The target is 50S ribosomal protein L17 from the Parcubacteria group.

Target sequence: MRKRKSGRKFGREKDQRNALMTHLAGALIANGKIRTTEAKARELRPYVERLITKARKGNLATRRDLGRSLTPRQVKVLVDDIAPKFTSRPGGYTRIIKLPSRKSDGAKQAIIELL

Starting nanobody binder, numbered sequentially along the chain: QVQLVETGGGLVQPGGSLRLSCTASGFQVNFYEMNWVRQAPGKGLEWLSGIKRLMGSTYYADSVKGRFTISRDNAKNTLYLQMNSLQPDDTAVYFCAKLAKIYDDSTGKPARRYYWGQGTQVTVSS

The two are predicted to dock like this:
Amino acid sequence: MRKRKSGRKFGREKDQRNALMTHLAGALIANGKIRTTEAKARELRPYVERLITKARKGNLATRRDLGRSLTPRQVKVLVDDIAPKFTSRPGGYTRIIKLPSRKSDGAKQAIIELL
Amino acid sequence: QVQLVETGGGLVQPGGSLRLSCTASGFQVNFYEMNWVRQAPGKGLEWLSGIKRLMGSTYYADSVKGRFTISRDNAKNTLYLQMNSLQPDDTAVYFCAKLAKIYDDSTGKPARRYYWGQGTQVTVSS
Repeated sequence: MRKRKSGRKFGREKDQRNALMTHLAGALIANGKIRTTEAKARELRPYVERLITKARKGNLATRRDLGRSLTPRQVKVLVDDIAPKFTSRPGGYTRIIKLPSRKSDGAKQAIIELL
Repeated sequence: QVQLVETGGGLVQPGGSLRLSCTASGFQVNFYEMNWVRQAPGKGLEWLSGIKRLMGSTYYADSVKGRFTISRDNAKNTLYLQMNSLQPDDTAVYFCAKLAKIYDDSTGKPARRYYWGQGTQVTVSS
């Protein structure tokens, strides 16, 4: 297995951000609602809404594309159960609700949830 | 903002039937587990039935199994409880409840939050 020192930091940072967004999207699919920082919620919203838009198409090619980011179970739930509920909406599948800063550290918090 | 409004309560004779409705706003009923709970006079809360998010598996307390049916109409964003074979000890205030599991990124685990309606009175007497 070859290691590339010069490209590893950028690849790992991008992979870590993609892994974070994928993880949070999975949590949103599983729970419907996430509490996180406002910054993460704002980054997650366009990511998840793209997944939902793809899922509305629901064809085989789209399922394969979603499977590059999501598990087979997550794809099934998203395509079969979640996306069809947005047929009357061209967009705006999520809502962000700002929360008071956390008293322990002052971090700006938010909830992101499926509509 | 989340609101749950129960309707359909009233006075009914023993052996009768009622259908309760819970109209939700601020969220889609199929995206969360929904429950019915009641409180008889002078008693604590009694969980009756639940319907899980998305695919909607249903669950019932033994005390109402076979008599009560939970369902939802996603187009109307409404949860229902069909109550058959009602008896005087079914007299209670009936509440609709939303269970939200909120995944907390900082702890890595979900927390449970319940949102309640104001309730509707069901009275079973001759």

All structures and outcomes here are computed predictions, and none has been confirmed by experiment.

The first step puts threonine in place of Lys101 in the binder's CDR3, and predicted affinity is essentially unchanged. The lysine only grazes the target's Asn31 and Lys33, while the threonine rests against Asn31. That closer contact brings no evident benefit, so the starting design remains the running best.

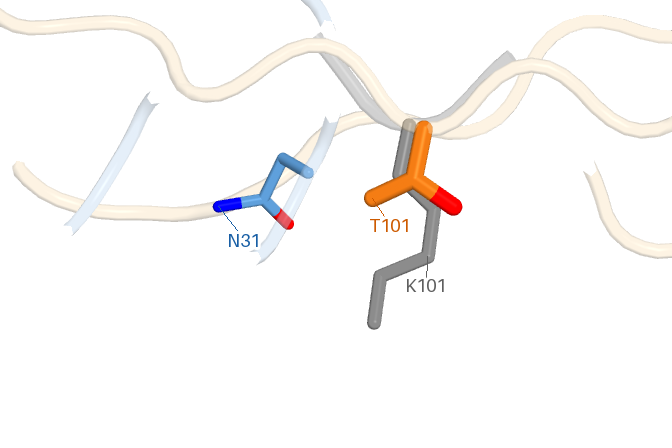
Threonine (new side chain, orange) in place of the binder's Lys101 (old side chain, gray), with target Asn31 in blue. Dashes in these pictures mark polar contacts in a single prediction; only those that persist from model to model count as bonds in the text.

With tyrosine in place of both Phe31 in CDR1 and Asp104 in CDR3, the modelled interface deteriorates sharply. Phe31 sits among the target's Ile82, Lys85, Phe86, Leu114 and Leu115, whereas Asp104 hardly reaches target Arg35. The variant cannot be placed reliably, so its contacts are unknown. A hydroxyl may be unwelcome in the largely hydrophobic patch around Phe31, but either substitution could be responsible, and neither is kept.

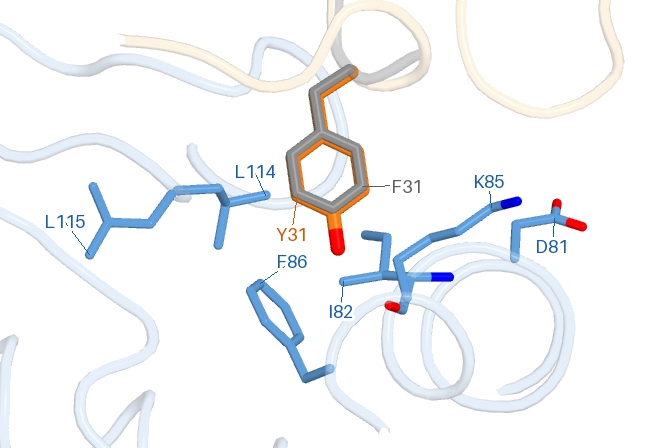
Tyrosine in place of Phe31, laid onto the earlier design's pose, with target Asp81, Ile82, Lys85, Phe86, Leu114 and Leu115.

Leucine in place of the binder's Phe31, together with threonine in place of Lys101, is predicted to weaken binding. Again there is no dependable picture of the complex. Since the threonine alone makes little difference, leucine is the likelier cause: although hydrophobic, it may not span the target's patch as the larger, flat ring does. The starting design stays.

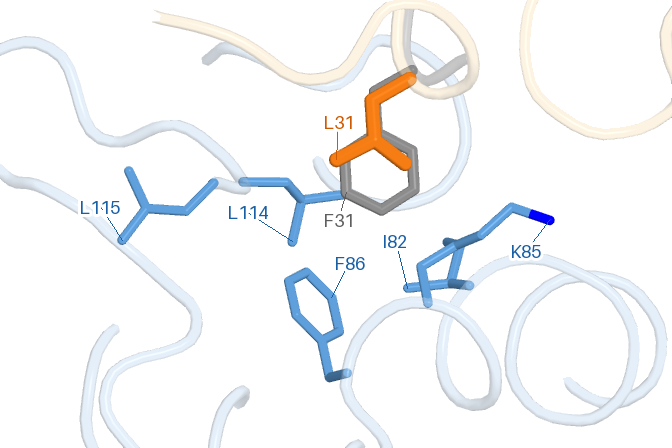
Leucine in place of Phe31, with target Ile82, Lys85, Phe86, Leu114 and Leu115.

The next step puts threonine in place of Gln28 and tyrosine in place of Asn30, both in CDR1, and predicted affinity rises. Thr28 keeps the hydrogen bond to the backbone of target Leu115 but gives up the glutamine's packing there. Where Asn30 lies against only the target's Lys85, Tyr30 also covers Asp81 and hydrogen-bonds to it, a plausible benefit of a long ring tipped with a hydroxyl. The binder's Tyr32 gains contact with target Gly32 and a hydrogen bond to the backbone of target Leu114, while binder Leu54 loses contact with target Ile82. The substitutions share the credit, and both enter the running best.

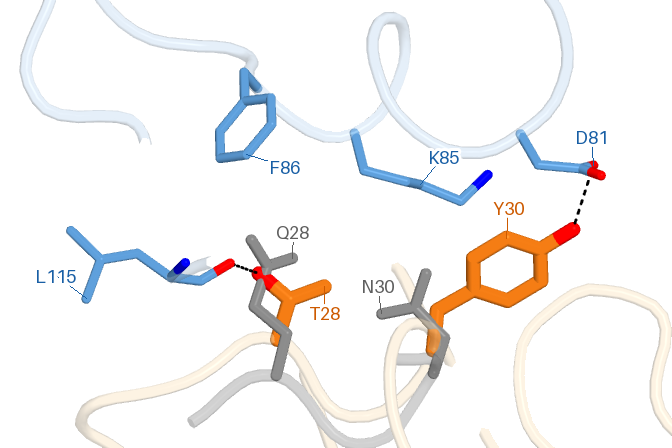
Threonine in place of Gln28 and tyrosine in place of Asn30, with target Asp81, Lys85, Phe86 and Leu115.

With tyrosine in place of Leu54 in CDR2, predicted affinity falls. The leucine leans on target Asp81; the tyrosine also reaches the target's Val77 and Ile82 and hydrogen-bonds to the Ile29 backbone. The binder's Arg53 and Tyr32 gain hydrogen bonds too, but Tyr32 loses its hold on target Gly32 and Leu114. The bulkier ring may win local contacts at the expense of CDR1's fit. Leucine is retained.

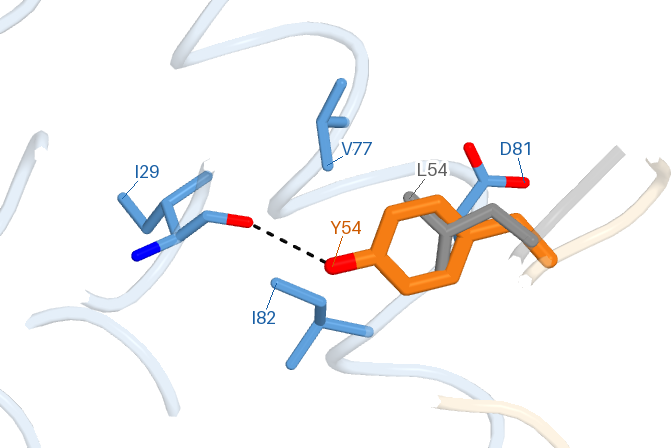
Tyrosine in place of Leu54, with target Ile29, Val77, Asp81 and Ile82.

Tyrosine in place of Ala111 in CDR3 is predicted to strengthen binding greatly. The alanine has no lasting contact, whereas the tyrosine lies against target Arg35, and binder Tyr32 adds contact with target Lys33. An aromatic ring offers arginine a broad surface and a possible cation-π interaction, which could explain the gain. Tyr111 is carried forward.

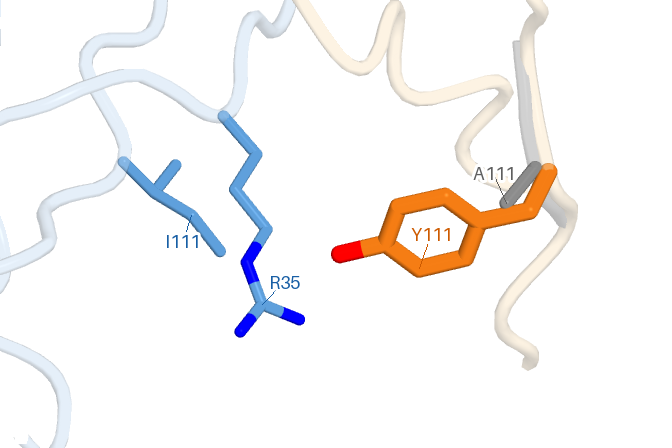
Tyrosine in place of the binder's Ala111, with the target's Arg35 and Ile111.

With serine in place of Met55 in CDR2 and threonine in place of Lys101 in CDR3, the modelled interface improves. Met55 only brushes target Asp81, and the serine makes no stable contact. Thr101 again settles against target Asn31, and binder Thr28 gains contact with target Lys85. Shedding an underused methionine may help, given that the threonine made little difference earlier, but the background has changed and the serine is not tested alone. Both join the running best.

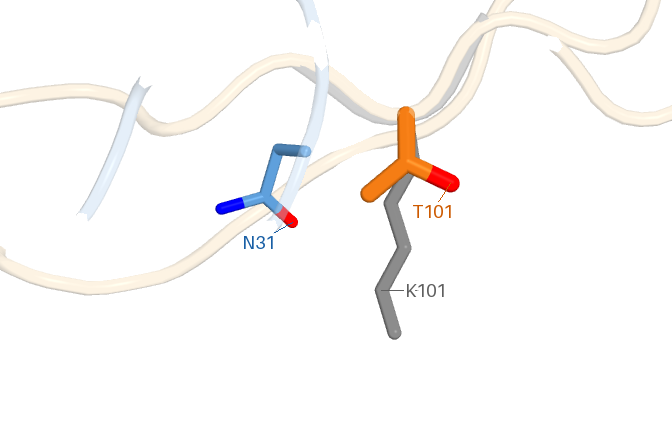
Threonine in place of Lys101, beside target Asn31.

Arginine in place of Tyr103 in CDR3 is predicted to weaken binding. The backbone hydrogen bonds to the target strand at Lys33 and Arg35 survive, but the tyrosine's hydrogen bond to target His23 and its packing against Ala27 and Ile34 disappear. The binder's Tyr32 and Thr101 also lose contacts, although its Ser106 gains a hydrogen bond to target Arg102. A flexible cation seems a poor replacement for a ring on this partly hydrophobic surface, and Tyr103 stays.

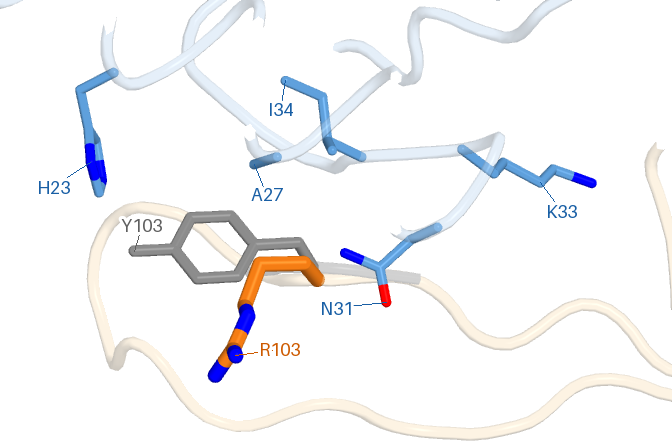
Arginine in place of Tyr103, with target His23, Ala27, Asn31, Lys33 and Ile34.

The following step puts methionine in place of Lys98 in CDR3, and predicted affinity rises. The lysine holds a positive charge close to the target's Lys33, while the neutral methionine packs against that residue. Relief of repulsion, with the added packing, probably outweighs the loss of a hydrogen bond between binder Tyr115 and target Lys33. Met98 becomes part of the running best.

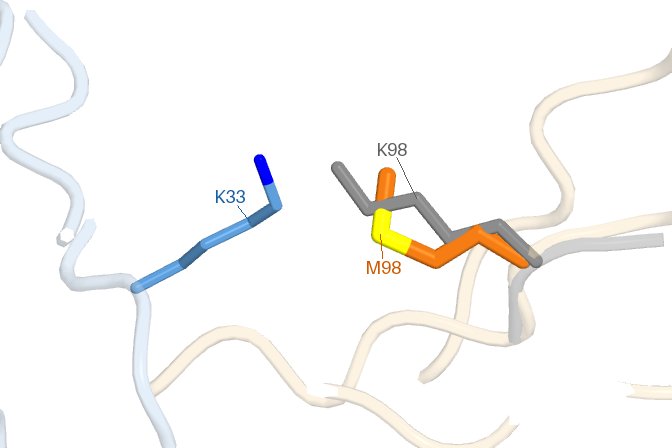
Methionine in place of Lys98, beside target Lys33.

With glutamate in place of Ala100 and tryptophan in place of Ile102, both in CDR3, the modelled interface deteriorates. Glu100 trades the alanine's packing on target Lys33 for a salt bridge. Ile102 lies along the target's Lys33, Ile34 and Arg35, but the tryptophan keeps only Lys33. CDR1 contacts shift as well: Tyr30 moves its hydrogen bond to the backbone of target Asp81, and Tyr32 loses target Gly32. The indole may be too bulky for the strand, though the two effects cannot be separated. Neither substitution is kept.

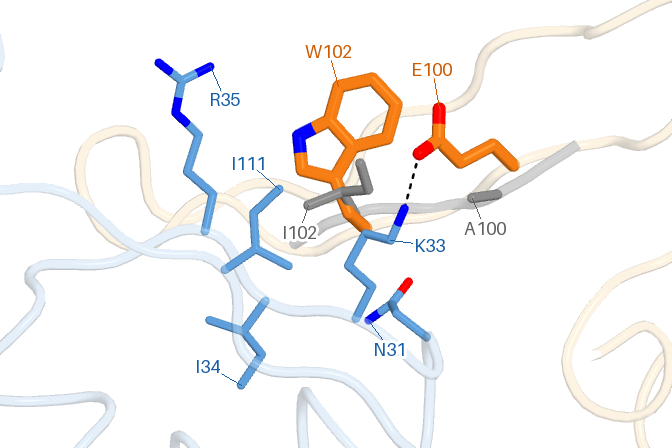
Tryptophan in place of Ile102 and glutamate in place of Ala100, with target Asn31, Lys33, Ile34, Arg35 and Ile111.

Glycine in place of the binder's Leu54 is paired with aspartate in place of its Ala100, and predicted affinity falls steeply. Asp100 forms a salt bridge with target Lys33, but Gly54 scarcely reaches target Asp81. In CDR1, Gly26 and Thr28 lose their hydrogen bonds to target Arg95 and Leu115, and Tyr30 again switches to the backbone of target Asp81. Whichever substitution does the harm, the salt bridge does not compensate, and the running best stands.

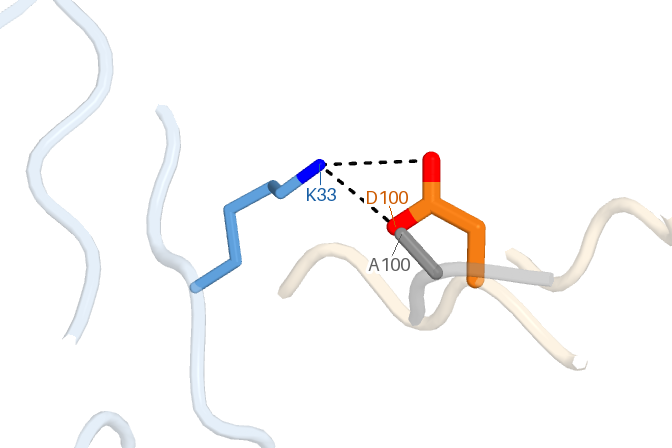
Aspartate in place of Ala100, beside target Lys33.

Glutamate in place of Ser106 and isoleucine in place of Arg113, both in CDR3, leave predicted affinity about level. The serine only skims target Arg102, whereas the glutamate packs against it and forms a salt bridge. Binder position 113 has no consistent contact either way. The cost of stripping water from the charges may cancel their attraction. The pair is not carried forward.

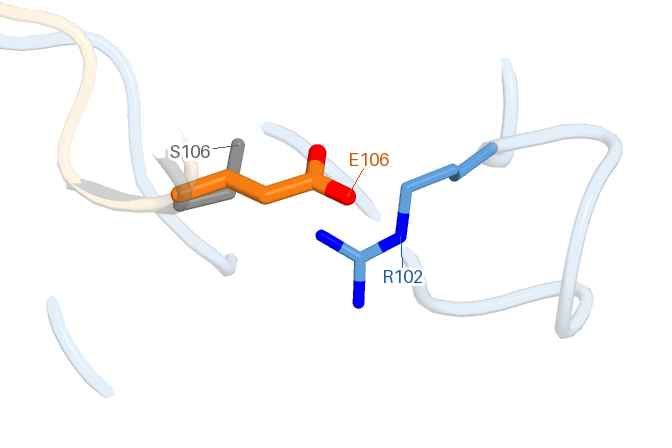
Glutamate in place of Ser106, beside target Arg102.

On its own, glycine in place of the binder's Leu54 is predicted to weaken binding severely. Contact with target Asp81 vanishes, and neighbouring binder Arg53 no longer rests on target Asn31. Glycine removes the side chain and may also loosen CDR2, which could account for the earlier loss alongside Asp100. Since tyrosine also fares worse, a medium-sized side chain appears to fit best, and Leu54 stays.

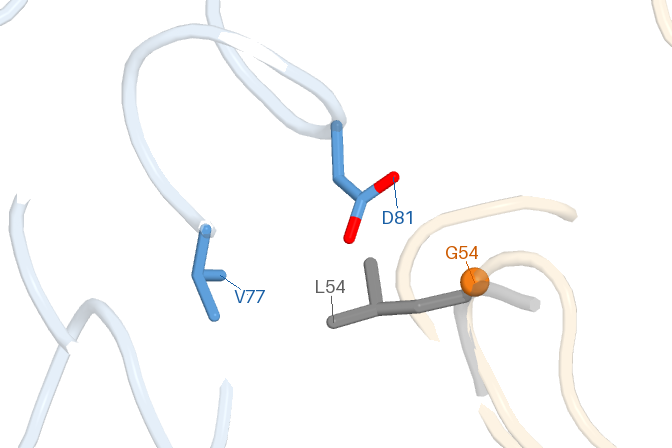
Glycine in place of Leu54, with target Val77 and Asp81.

With valine in place of Phe31 and phenylalanine in place of Tyr32 in CDR1, the modelled interface deteriorates markedly. Of the target patch that Phe31 covers, valine reaches only Leu114. Phe32 still lies against the target's Gly32 and Lys33 but, lacking a hydroxyl, loses the hydrogen bonds to the Gly32 and Leu114 backbones. Binder Met98 also slips off target Lys33. Lost packing and lost hydrogen bonds may both contribute, and neither substitution is adopted.

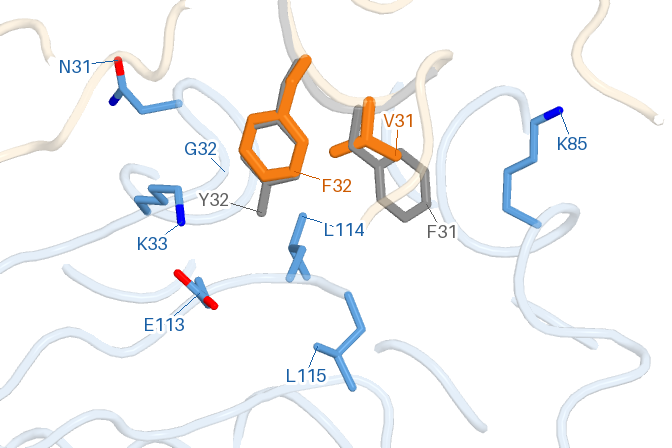
Valine in place of Phe31 and phenylalanine in place of Tyr32, with target residues including Gly32, Lys33, Lys85, Leu114 and Leu115.

Glutamate in place of the binder's Ser106 returns, now with glutamate in place of its Arg113, and the modelled interface is about as good as before. The salt bridge to target Arg102 forms again, while binder position 113 stays clear of the target. The similar outcomes with isoleucine and glutamate suggest that this position matters little. The running best is unchanged.

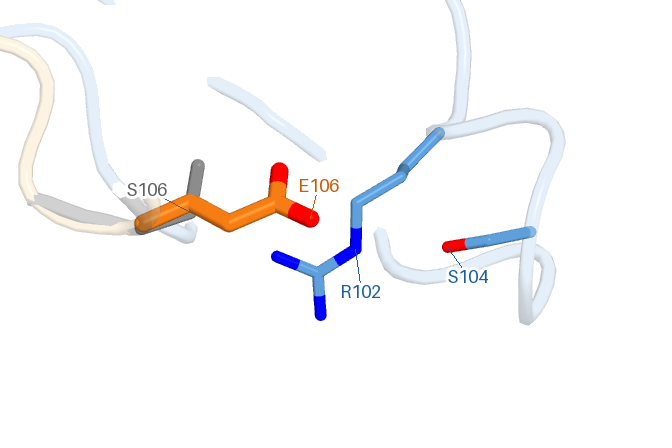
Glutamate in place of Ser106, with target Arg102 and Ser104.

With histidine in place of Thr101 in CDR3, predicted affinity holds roughly steady. The threonine's packing on target Asn31 gives way to glancing contact with Asn31 and Lys33, and binder Asp105 loses contact with target Leu24. The contacts do not explain why these losses cost so little. Thr101 remains.

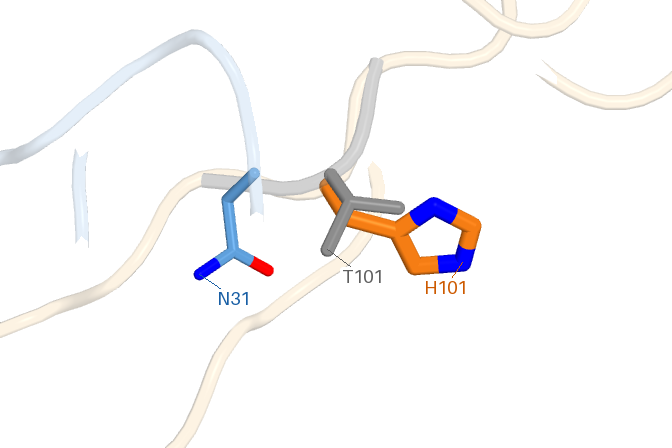
Histidine in place of Thr101, beside target Asn31.

The best design overall carries Thr28, Tyr30, Ser55, Met98, Thr101 and Tyr111. Its interface is modelled with confidence, and its predicted affinity is far above that of the starting design.

Its sequence: QVQLVETGGGLVQPGGSLRLSCTASGFTVYFYEMNWVRQAPGKGLEWLSGIKRLSGSTYYADSVKGRFTISRDNAKNTLYLQMNSLQPDDTAVYFCAMLATIYDDSTGKPYRRYYWGQGTQVTVSS

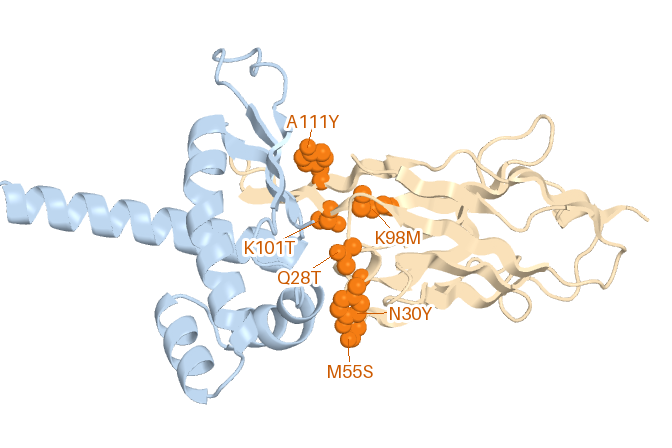
The whole final complex, with the target pale blue, the binder pale orange and side chains that differ from the start as orange spheres.

The predictions favor a binder that holds both the target's patch around Ile82, Phe86 and Leu114 and its strand from Lys33 to Arg35. At the patch they favor an aromatic CDR1: Phe31 on the hydrophobic surface, flanked by Tyr30 and Tyr32 for hydrogen bonds, although all are tested only in paired substitutions. In CDR2, Leu54 is preferred to glycine or tyrosine, next to an unvaried Arg53 that hydrogen-bonds to the target backbone.

Along the strand, they favor a CDR3 with neutral Met98 beside target Lys33, Ile102 and Tyr103 for packing and backbone pairing, and aromatic Tyr111 against target Arg35. Binder Asp105, also unvaried, extends the pairing and forms a salt bridge with target Lys40. Binder positions 101, 106 and 113 appear tolerant, and no variant with an added salt bridge from position 100 or 106 raises predicted affinity. The modelled results argue against positive charge at binder positions 98 and 103, glycine at 54, and a smaller aliphatic side chain at 31.